Designing a minibinder against a Streptomyces mirabilis WXG100 protein

The target is a WXG100 family type VII secretion target from Streptomyces mirabilis.

Target sequence: MTAQYSMTFAQVNAVVQDLFAASRSIQEEMQKLDGDVKRLMSQWDGSAVEAYGVAQRDWNQAIATQMTTLQSAGSTLEAVAGNTLRVEQQNTAMFGGR

Starting binder sequence: DIEEKLEKAYEIRETAEELIKELEEEGDGDEEIKRRIRVLKEVLESMPAFDAAERYNEVVEELLR

Co-folded model of the target and the binder:
């Protein structure tokens, strides 16, 4: 594998990890928004509640799939580039404290 | 806030797709590498949560007006 190959694989892996972090950050904001919306929902008519429910269900399904997809993308990239890609830059994010 | 986070996420995804395209071009002649890159590209293209978050945010904004 050429040096250019290895650098581009490392760059893709870093961007995939950043995309995972961005997805998690959006997930956290959406959870806060969902809680706020539910507190106000008694003031909405049935069609508004239904529209919210569809959007919420689509989001919950999509984010669960996307988080799994991003983890799989990272694993595929490691298989292509080998085991020595820079694991140290994501140590805390990948393994948690324990 | 969500809109800003989504814009950044879309930029990151675009950067990833460009880098993968470079890997496809550099991997010309190695079929195993090309197959793995194709799988990775398909996985990254199945990122439906950003569109779903945008639609959710739009629905909520309409309802709160």

All structures and outcomes here are predictions from a model, and none has been checked by experiment.

The first variant, A9E/L19M, is predicted to bind more weakly than the starting design. Methionine keeps the leucine's contacts with target Q11 and V12, while binder position 9 gains a charge beside hydrophobic target L19. Either mutation could be responsible.

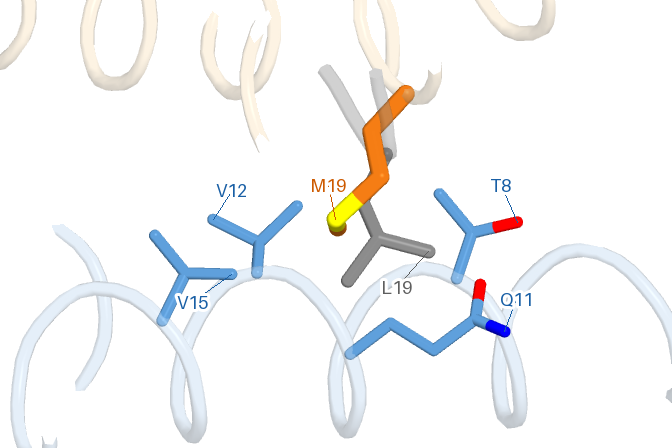
Binder L19M near target Q11 and V12, with the old side chain gray, the new one orange and target residues blue. The close-ups each come from a single predicted structure, whose polar contacts are dashed; only those that persist from model to model count as bonds in the text.

L23D is strongly disfavored by the calculation. Binder L23, in the first helix, rests against target T8, but with aspartate the model finds no reliable binding arrangement. A short, charged side chain probably cannot replace this nonpolar contact.

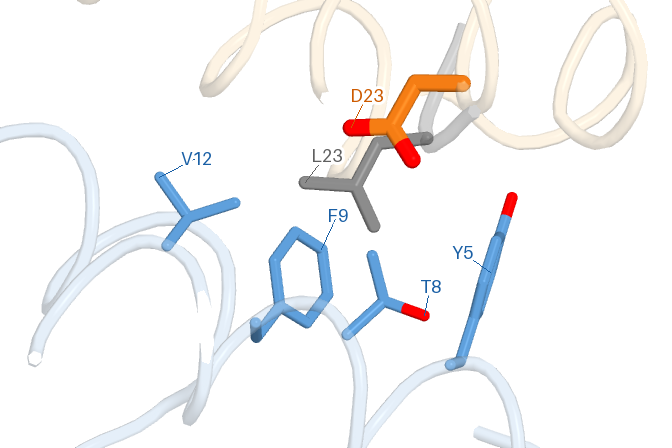
Binder L23D, overlaid on the earlier pose, near target Y5, T8, F9 and V12.

V60A is predicted to strengthen binding and becomes the best design so far. In the binder's second helix, alanine still touches target L33 and Y52 but gives up V37. Elsewhere, binder E32 and R36 reach target Y5, and the binder S46 backbone hydrogen-bonds to target Q66. The smaller side chain may let the whole helix settle differently.

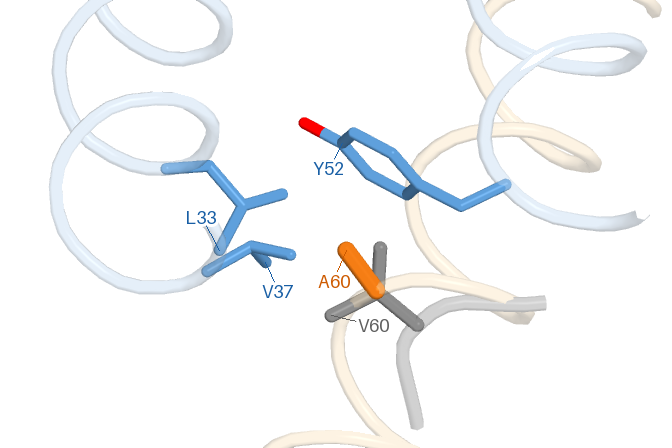
Binder V60A beside target L33, V37 and Y52.

With E42Q/A53I/L64I, predicted binding weakens. Binder Q42 meets target A73, I53 trades target W59 for I26, M30 and I63, and I64 trades target D36 for L40. Despite the new hydrophobic contacts, binder Y56 loses its hydrogen bond to target Q56, so the added bulk may disturb the fit.

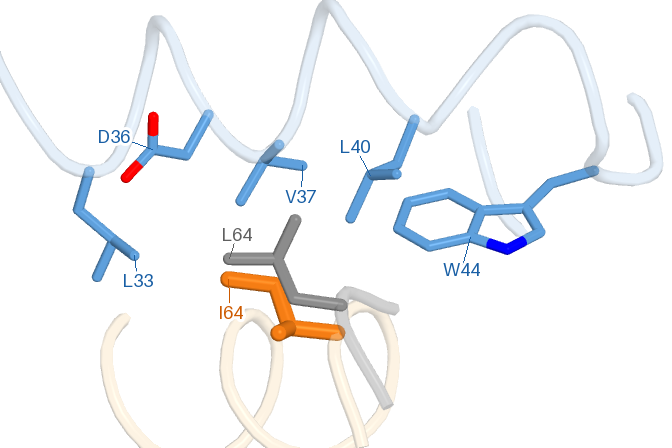
Binder L64I near target D36, V37 and L40.

The calculation heavily disfavors I12L/A49K/L63K. Binder position 12 loses target V15, position 49 shifts from target Q66 to T65, and position 63 keeps target W44 but loses Y52. Putting a charge where leucine lay between aromatic rings is a plausible cost, though it is not isolated here.

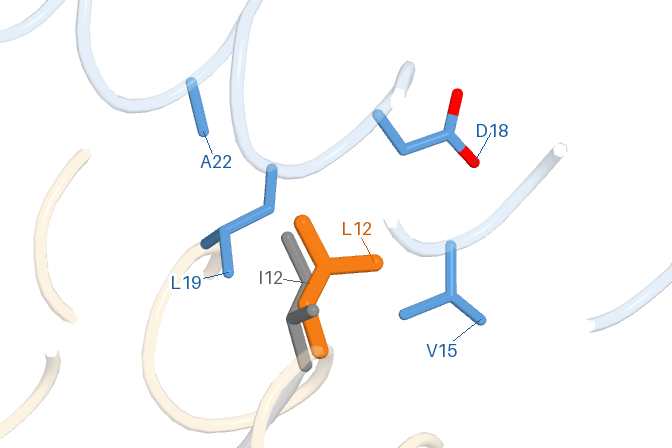
Binder I12L beside target V15, D18, L19 and A22.

I2K/I12H/L63R is predicted to bind much more weakly. Lysine preserves the contacts with target E29 and M30, but histidine loses target V15 and arginine exchanges target Y52 for A48. As in the previous variant, replacing binder I12 and L63 coincides with losing target V15 and Y52 at those positions.

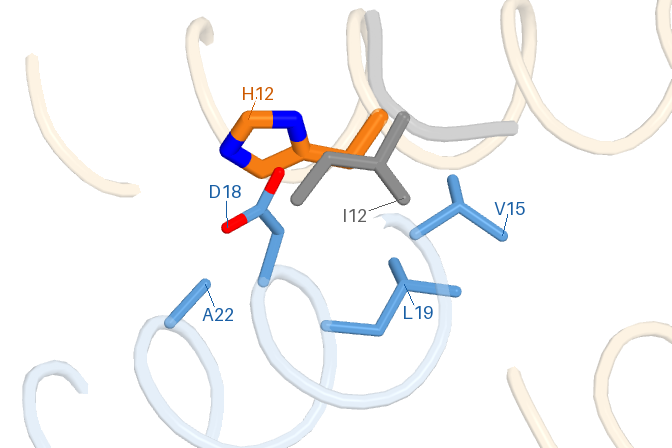
Binder I12H beside target V15, D18, L19 and A22.

D30W greatly weakens predicted binding. Binder D30 sits in the loop between the helices and has no consistent target contact, yet tryptophan leaves the complex without a dependable placement. The contacts do not explain this; the loop may need a small polar residue to hold its shape.

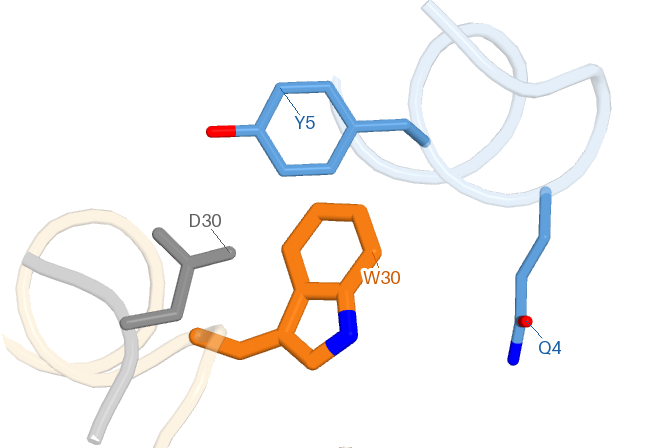
Binder D30W, overlaid on the earlier pose, near target Q4 and Y5.

A60I/L63Q is disfavored by the calculation. Isoleucine reaches target V37, as the original valine did, while glutamine picks up target A48. Both positions lose target Y52. Extra bulk at binder position 60, polarity at 63, or both could account for the result.

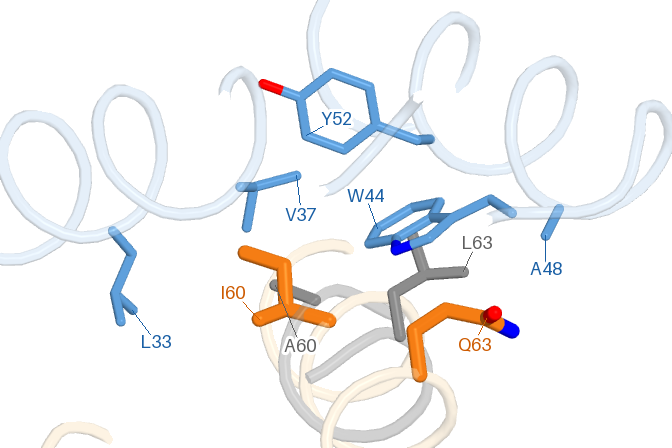
Binder A60I/L63Q among target L33, V37, W44, A48 and Y52.

R36N leaves predicted binding about the same and is not kept. Arginine lies against target Y5, F9 and V12, whereas the shorter asparagine reaches only V12. Arginine may gain little overall from bringing its charge into this largely nonpolar patch.

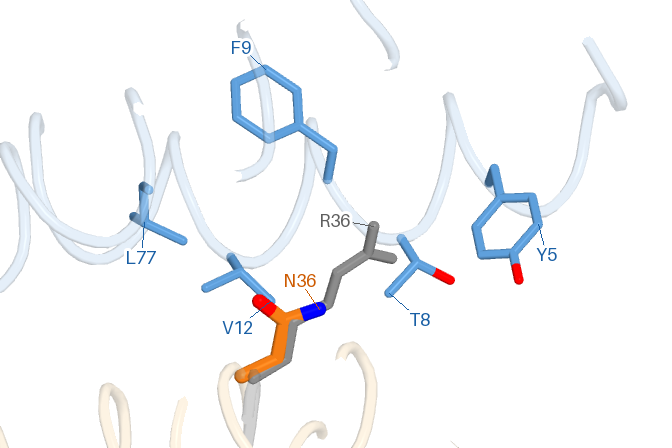
Binder R36N near target Y5, F9 and V12.

V39I/A49K is predicted to weaken binding. Isoleucine adds target L77 to the valine's contacts with A73 and T76, and lysine adds target T65. However, binder S46 loses its hydrogen bonds to target Q66, which may outweigh those gains.

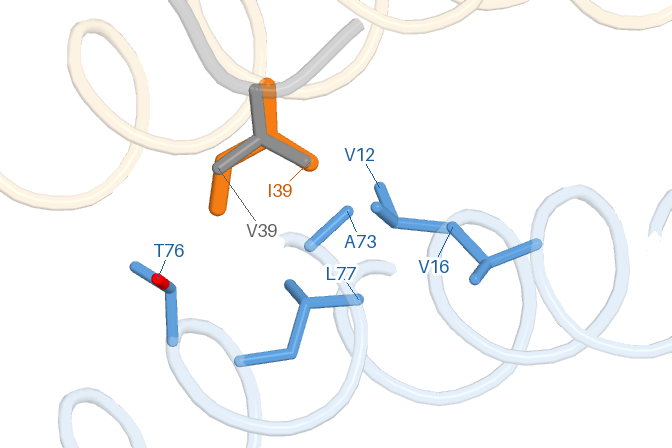
Binder V39I beside target A73, T76 and L77.

The calculation favors E32D/R36M, making it the best design so far, with V60A retained. Aspartate hydrogen-bonds to target Y5 and touches V80. Methionine lies across target T8, F9 and V12, where a flexible, uncharged chain seems a natural fit. The two mutations' contributions cannot be separated.

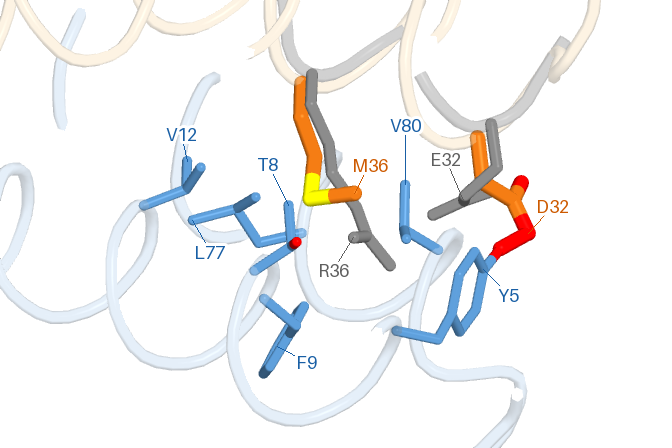
Binder E32D/R36M near target Y5, T8, F9, V12 and V80.

For L63M, predicted binding is essentially unchanged, so leucine stays. Methionine retains target W44 and Y52 and adds V37 and A48. Either nonpolar side chain appears adequate here, and the extra contacts bring no clear benefit.

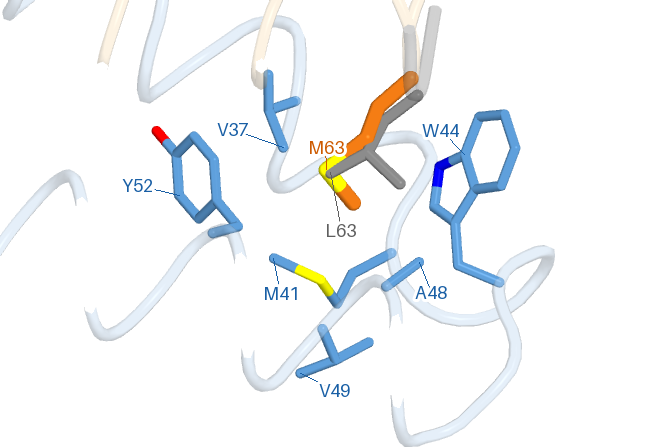
Binder L63M among target V37, W44, A48 and Y52.

K5H/F50H/V59W is predicted to bind more weakly. Binder H5 loses the lysine's hydrogen bond to target S25 and its contact with E29. Binder H50 gains a hydrogen bond to target S23 but gives up I26 and Q66, while tryptophan exchanges target Y52 for A51. The new polar bond may be poor compensation for the lost packing.

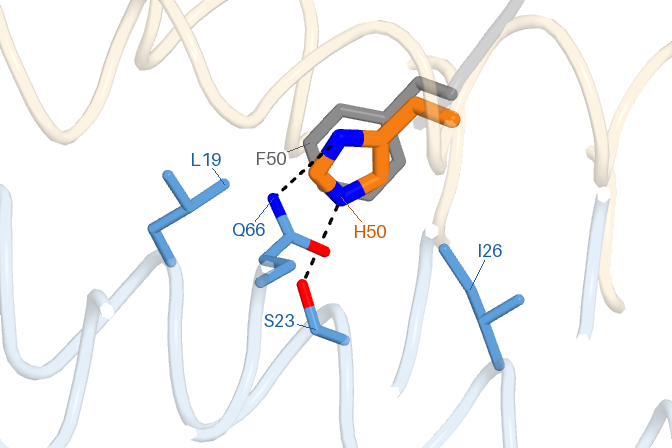
Binder F50H among target L19, S23, I26 and Q66.

A9E, now on its own, is disfavored by the calculation. Alanine only grazes target A22 and I26, and glutamate makes no lasting contact. Binder L6 also loses target I26, and binder F50 loses target Q66. A larger, charged residue probably unsettles its neighbors, which may also help explain the first variant.

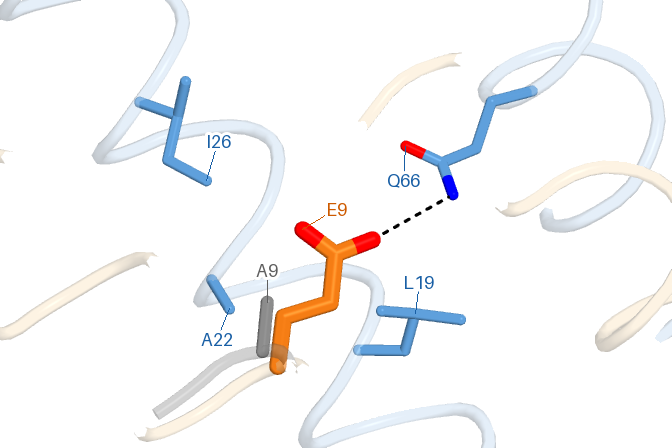
Binder A9E near target L19, A22, I26 and Q66.

Predicted binding weakens with D32N/S46F. Asparagine keeps target V80 but loses Y5, including the hydrogen bond. Phenylalanine lies along target T65, Q66 and T69, but the serine's side-chain and backbone hydrogen bonds to target Q66 disappear. Either loss could matter.

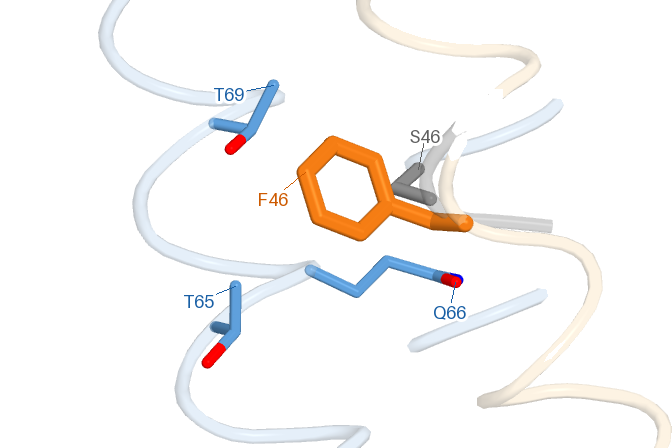
Binder S46F beside target T65, Q66 and T69.

I33P/L63Q is predicted to weaken binding. Proline gains contact with target Y5, but the neighboring binder D32 loses its hydrogen bond to that residue, perhaps because proline alters the helix backbone. Glutamine again exchanges target Y52 for A48.

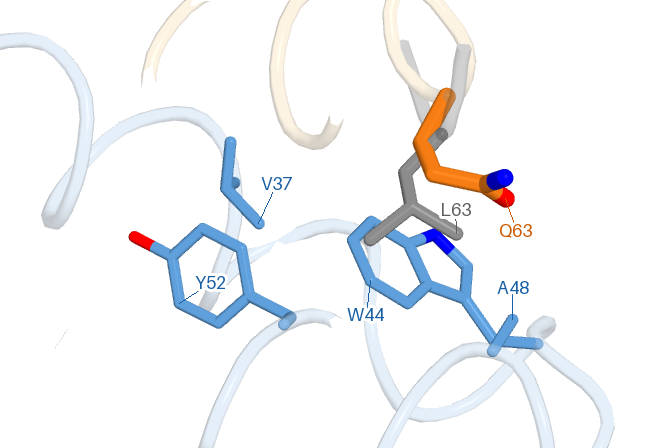
Binder L63Q among target V37, W44, A48 and Y52.

K5P/D32L/R35I is predicted to bind more tightly and becomes the best design so far. Proline, often tolerated near the start of a helix, touches target A22, S25 and I26, and the binder D1 backbone now hydrogen-bonds to target E29. Leucine lies against target Y5, and isoleucine keeps the arginine's contact with target V80. The hydrogen bonds from binder positions 5 and 32 are gone, so neither seems essential. Nonpolar packing may compensate, though no single mutation can be credited.

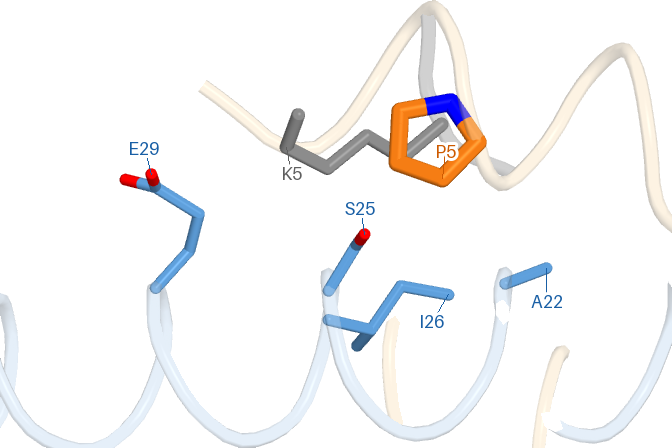
Binder K5P beside target A22, S25, I26 and E29.

This variant is the best overall. It carries K5P/E32L/R35I/R36M/V60A relative to the start and is predicted to bind far more tightly, with a confidently modelled interface.

Final binder sequence: DIEEPLEKAYEIRETAEELIKELEEEGDGDELIKIMIRVLKEVLESMPAFDAAERYNEVAEELLR

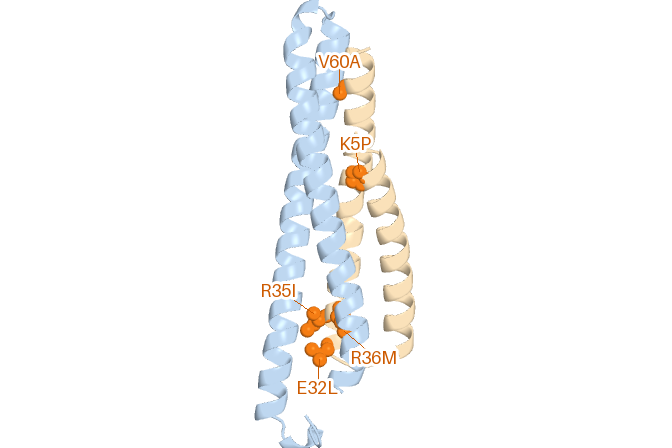
The final complex, with the target pale blue, the binder pale orange and side chains that differ from the start as orange spheres.

Against this target, the predictions favor a long, mostly nonpolar face. At one end, binder L23 meets target T8, while L32, I35 and M36, introduced in combinations, cover target Y5, V80, F9 and V12. In the middle, the favored designs keep binder I12 against target V15 and L19, F50 against target L19 and I26, and a small hydrogen-bonding S46 at target Q66. Farther along, binder Y56 packs among target M30, Y52 and W59, position 60 does best as alanine beside target L33, and position 63 suits leucine or methionine against target W44 and Y52.

The clearest things the predictions disfavor are aspartate at binder position 23, glutamate at 9 and tryptophan at loop position 30. With less certainty, since they appear only in combinations, they also argue against polar or charged residues at 63, lysine at 49 and bulky residues at 46 or 53. Simply adding contacts is not enough to improve predicted binding.